# Editing a minibinder against a Metallosphaera SCP domain-containing protein

The starting design is a 74-residue minibinder that lays its last strand alongside a strand of the target, an SCP domain-containing protein from Metallosphaera.

Target sequence: MLPSEILSLVNELRRRHGVPEVRYANTGVAQYRANYMLREKLFNHYDRQGLPPFYYFAIHGNYFYSEEAIGYVQFRNYPEHMVEEAVRGIIMDMVYRDADSGWGHRDTLLDPCFNYGDVGLARDRNYVYVDVTMVSAWIQWASPPRVKDNMFHAKGKVFHMVPERVTLFRAEVSERNLEKRSYDLGEPIAMVLPEPYYVRGIETIRPKTWRMGQELELEFRLPKFQGLVSVVISGKDLRNVRWNPMTPKQVGECNLLCYPVLMQG

Starting design: MRRYIYVKPSYEDLKEIFPDLSIEALRILIENIEPYDEDDDYYYLELYAGDTPIYVRVNKEDGTVYLAFEYEIL

Binder E70, E72 and L74 pair their backbones with target Q74, Y72 and I70. Between them, binder F69, Y71 and I73 face the target's helices. The binder's first strand lies against target M82, A86 and I90, while its first helix covers the target's Y78 and P79 loop. Every structure and binding effect described here is a computed prediction, with no measurement behind it.

## Mutant 1: E16->I/Y71->F

E16->I/Y71->F is computed to be about neutral. Binder position 16 still rests on target P79. Phenylalanine at 71 stays against target I90 and D93 but gives up the V73 contact and the hydrogen bond to D93, suggesting that bond is dispensable here. The starting design remains the running best.

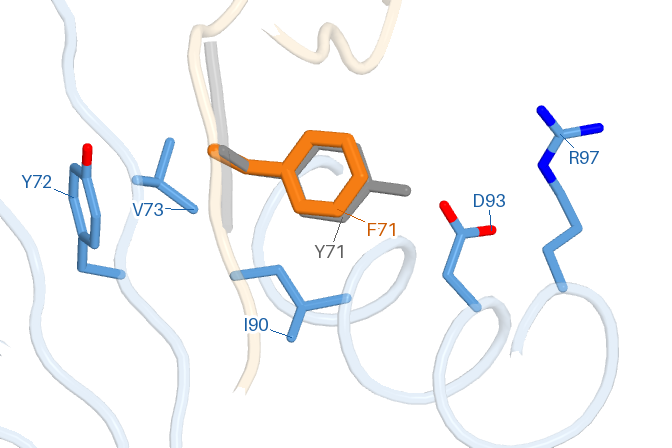
Y71->F near target V73, I90 and D93, with the old side chain gray, the new one orange and target residues blue. The close-ups each come from a single predicted structure, whose polar contacts are dashed; the text goes by what most predictions agree on, which may be fewer bonds.

## Mutant 2: I17->V

The calculation is largely indifferent to I17->V. Valine reaches target Y78 and P79 just as isoleucine does, so the extra carbon seems to add little. The edit is not kept.

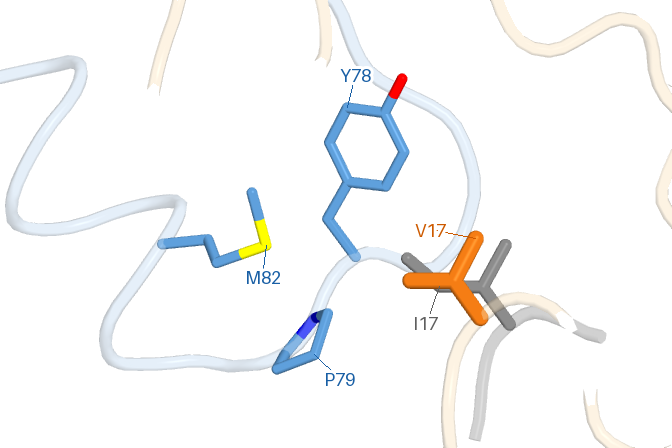
I17->V beside target Y78, P79 and M82.

## Mutant 3: R3->G/F69->W

R3->G/F69->W is strongly disfavored by the calculation, which finds no reliable binding arrangement. Binder R3 normally hydrogen-bonds to the backbone of target R97, and F69 fills a hydrophobic pocket of target V73, F75, Y78, M82, V83 and A86. Tryptophan may crowd that pocket, or glycine may loosen the first strand.

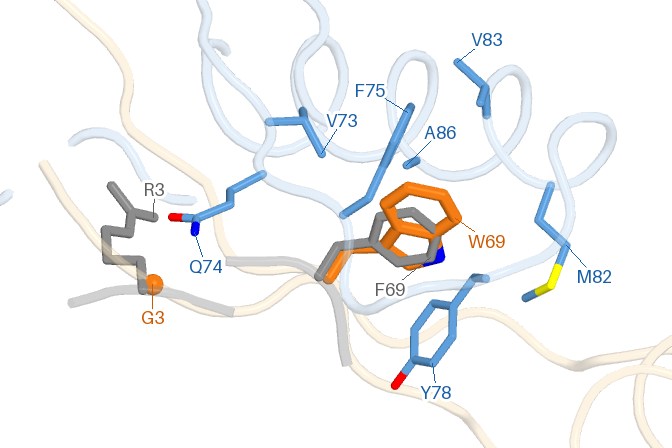
F69->W and R3->G, with target V73, F75, Y78 and M82.

## Mutant 4: L67->M/F69->L

L67->M/F69->L is computed to be unfavorable. Methionine holds target M82 but loses Y78, and leucine no longer reaches target V83. Binder A68 also loses its backbone hydrogen bond to Y78. Looser packing around the pocket is plausible, though either edit could be responsible.

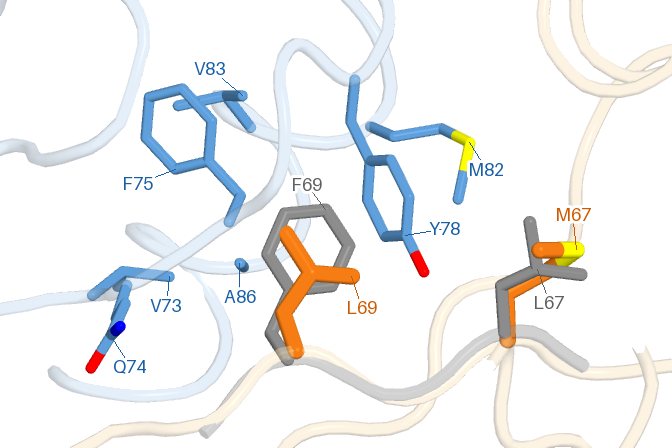
F69->L and L67->M around target Y78, M82 and V83.

## Mutant 5: F69->S/Y71->R

F69->S/Y71->R makes little computed difference and is not kept. Serine only grazes the pocket, while arginine forms a salt bridge with target D93, despite the positive R97 nearby. Binder R3 trades its hydrogen bond for a salt bridge with target D100. These charge pairs may offset the lost packing, but serine is never tested alone.

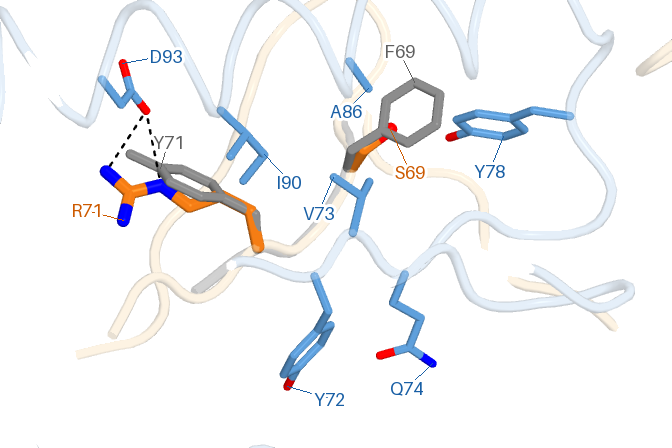
F69->S and Y71->R near target Y78, A86 and D93.

## Mutant 6: L67->V

The calculation favors L67->V, which becomes the running best. Valine retains target Y78 and M82, while binder D13 now packs against target H81 and binder I17 against M82. The gain comes despite losing binder A68's hydrogen bond. Perhaps the shorter, strand-friendly side chain lets the first helix settle closer.

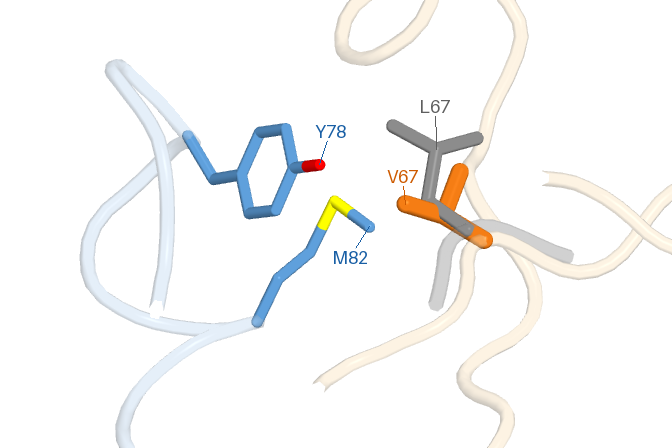
L67->V against target Y78 and M82.

## Mutant 7: F69->L

On its own, F69->L is computed to be highly unfavorable. Leucine loses target M82, and the first strand gives up contacts too: binder I5 with target I90, and binder V7 with target A86. The flat phenyl ring appears to support the surrounding packing in a way leucine cannot.

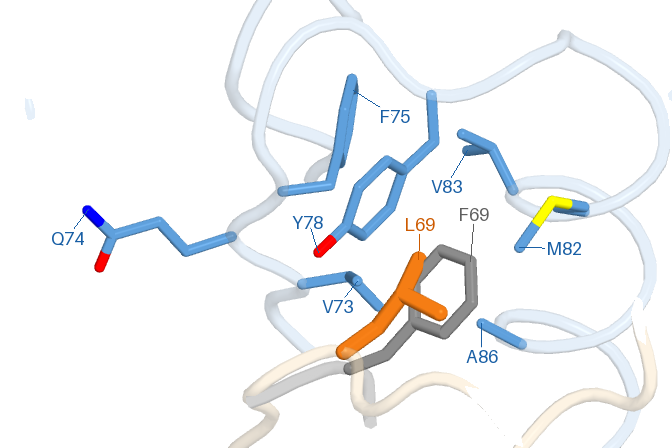
F69->L among target V73, F75, M82 and A86.

## Mutant 8: D13->H/P53->H/F69->Y

D13->H/P53->H/F69->Y is heavily disfavored by the calculation, leaving no dependable model of the complex. The edits replace binder D13, which hydrogen-bonds to target H81, and P53, which brushes target R76, and add a hydroxyl to the pocket ring. Burying that hydroxyl could be costly, but the effects cannot be separated.

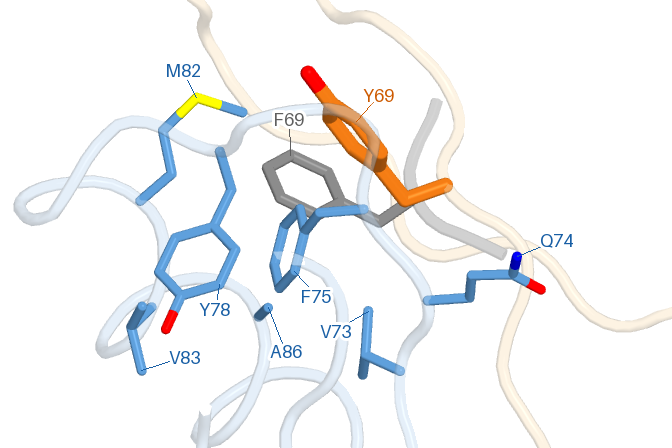
F69->Y among target V73, F75, Y78 and V83.

## Mutant 9: L74->S

L74->S comes out unfavorable in the calculation. The backbone hydrogen bonds to target H45, I70 and H105 survive, and serine adds a bond to the R181 backbone. Packing against H45 and R181 disappears, however, so leucine's nonpolar bulk seems worth more than the new bond.

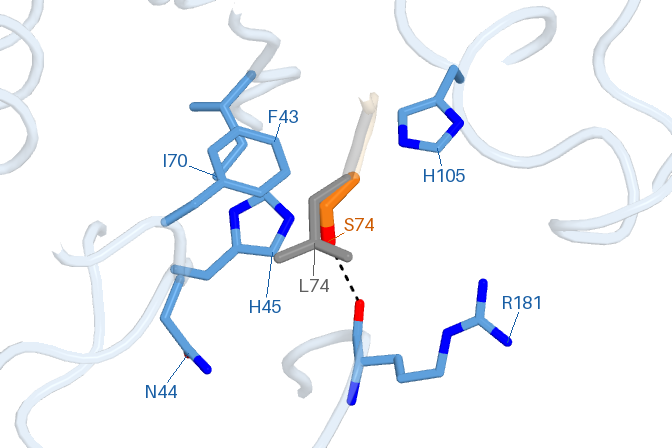
L74->S near target F43, H45, I70 and R181.

## Mutant 10: Y4->E/V67->M/E72->I

The calculation disfavors Y4->E/V67->M/E72->I. Binder position 4 still only skims target R97, and methionine keeps target Y78 and M82, though binder D13 loses its packing on H81. Isoleucine preserves strand pairing but forfeits the salt bridge to target R181 and the side-chain hydrogen bond to target Y72. Both those losses and undoing the valine may contribute.

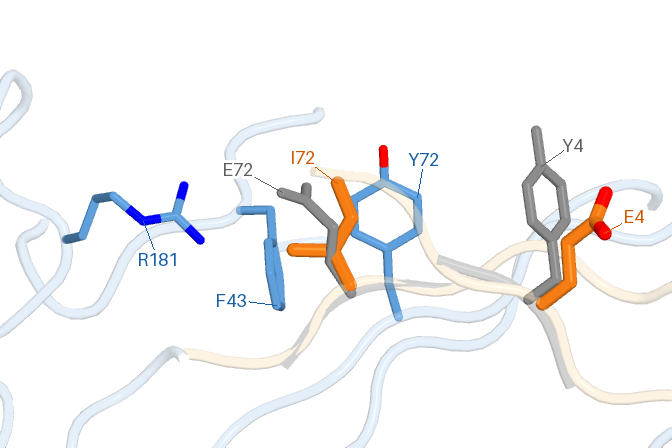
E72->I and Y4->E, with target F43, Y72 and R181.

## Mutant 11: I54->V/F69->L

I54->V/F69->L is computed to be very unfavorable. Valine lets go of target R76 and scarcely reaches Y78, while leucine misses target F75 and A86. Binder I5, P9 and I17 also shed contacts. Since F69->L alone carries a large predicted penalty, this says little about position 54.

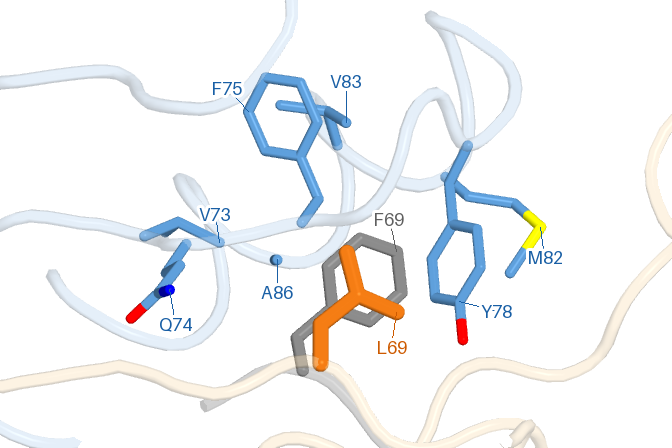
F69->L beside target F75, Y78, M82 and A86.

## Mutant 12: I5->V/I33->T/I73->L

I5->V/I33->T/I73->L is favored by the calculation, and all three edits enter the running best. Binder position 5 releases target I90, while leucine at 73 picks it up, keeping M94 and leaving H105. Binder Y4 gains a backbone hydrogen bond to target R97, and position 33 has no consistent target contact. Better packing around I90 is possible, but no edit is isolated.

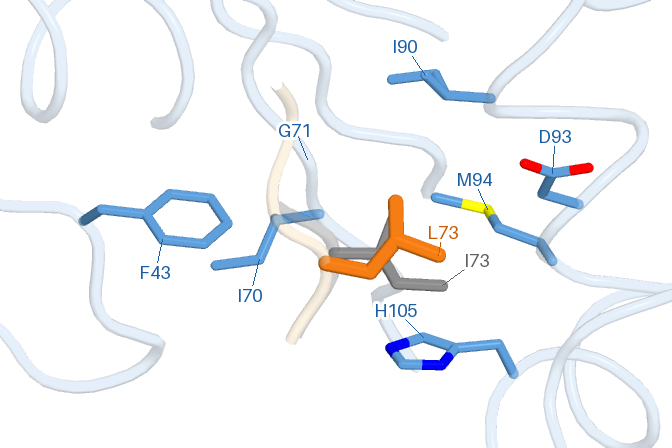
I73->L near target I90, M94 and H105.

## Mutant 13: E72->S/L73->A

The calculation strongly disfavors E72->S/L73->A. Serine loses the salt bridge to target R181 and the packing on target Y72, while alanine leaves I90 and hardly reaches M94. The backbone pairing of binder E70 with target Q74 also goes, suggesting that these side chains help seat the strand.

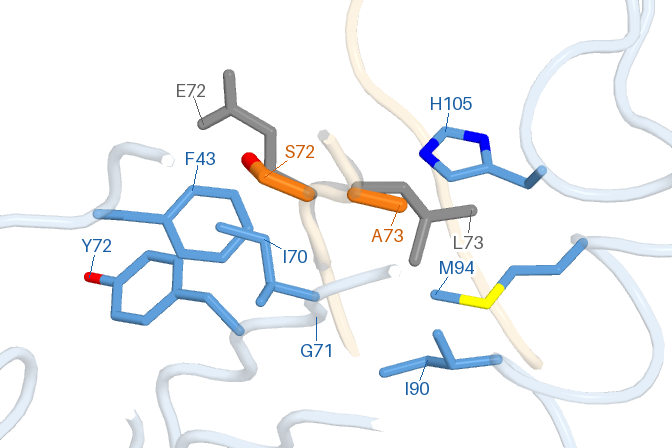
E72->S and L73->A near target Y72, I90 and M94.

## Mutant 14: E16->Y/V56->L

E16->Y/V56->L is computed to be favorable and becomes the running best. Glutamate touches only target P79, whereas tyrosine spreads across N77, Y78 and P79 and hydrogen-bonds to N77. That wider coverage is the likelier explanation, although binder L56, which has no lasting target contact, might help from within the fold.

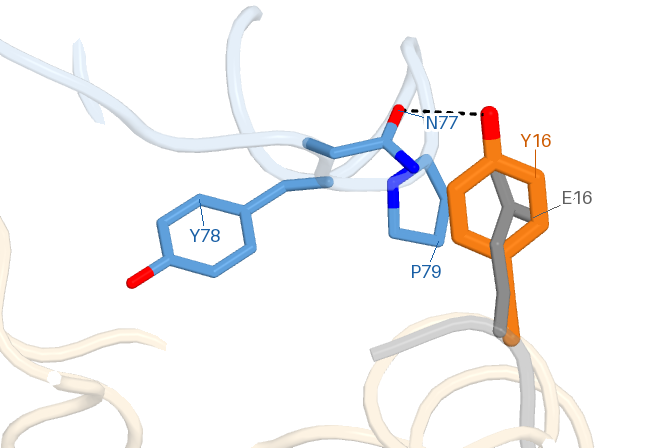
E16->Y against target N77, Y78 and P79.

## Mutant 15: L73->Y/L74->K

L73->Y/L74->K is sharply disfavored by the calculation. Tyrosine adds contacts, including hydrogen bonds to target D98 and the R97 backbone. Lysine bonds to the target F43 backbone but loses N44 and R181, and binder Y4 and E72 lose hydrogen bonds. Tyrosine may be too bulky, or lysine poorly placed near the positive R181.

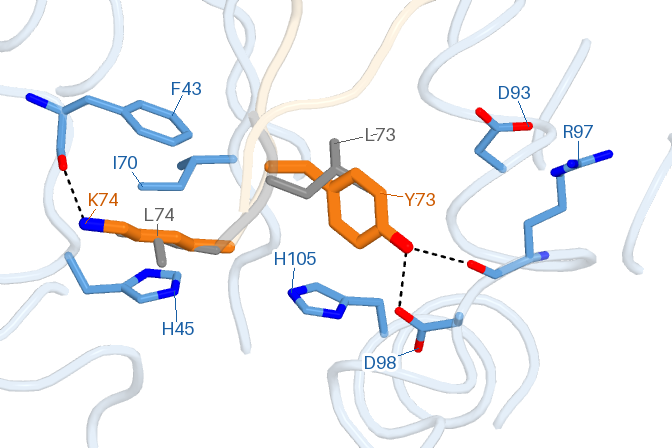
L74->K and L73->Y near target F43, H45, R97 and D98.

## Mutant 16: N32->E

N32->E is computed to be essentially neutral. This position in the binder's second helix has no persistent target contact with either side chain, and the running best is unchanged.

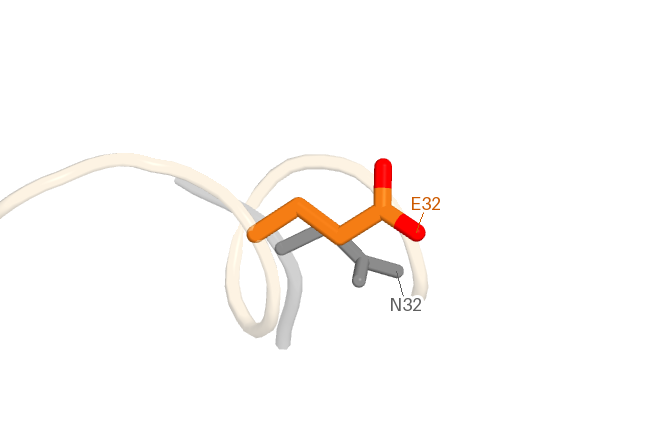
N32->E, with no target residue close enough to be drawn.

## The resulting design

The overall best is mutant 14, carrying I5->V/E16->Y/I33->T/V56->L/L67->V/I73->L. The calculation strongly favors it over the start and models its interface with confidence.

Final sequence: MRRYVYVKPSYEDLKYIFPDLSIEALRILIENTEPYDEDDDYYYLELYAGDTPIYLRVNKEDGTVYVAFEYELL

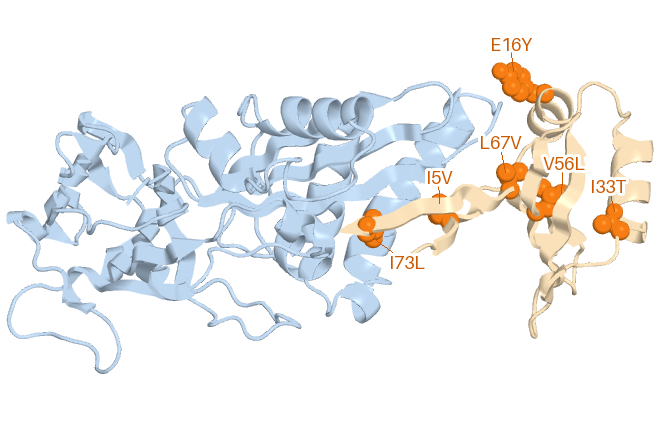
The whole final complex, with the target pale blue, the binder pale orange and changed side chains as orange spheres.

## What this target wants

The predictions favor a binder strand paired with target I70, Y72 and Q74 and backed by well-fitted nonpolar side chains. Binder position 69 does best with phenylalanine in the pocket around target F75 and M82. Leucine is disfavored there, as are the combinations containing tryptophan or tyrosine. Serine breaks even in its one test, alongside arginine at 71.

Elsewhere on that binder strand, the predictions favor compact valine at 67 and leucine at 74, where serine costs packing. Leucine at 73, against target I90 and M94, belongs to a favored combination, while alanine and tyrosine appear only in disfavored ones. Glutamate at 72 looks worth keeping, although its salt bridge to target R181 is absent from the final model. Position 71 seems more tolerant.

At the edge, the favored design covers the target's N77 to P79 loop with a tyrosine at binder position 16. Avoid trading snug packing for extra hydrogen bonds: at the end of the binder's last strand, that exchange is predicted to weaken binding.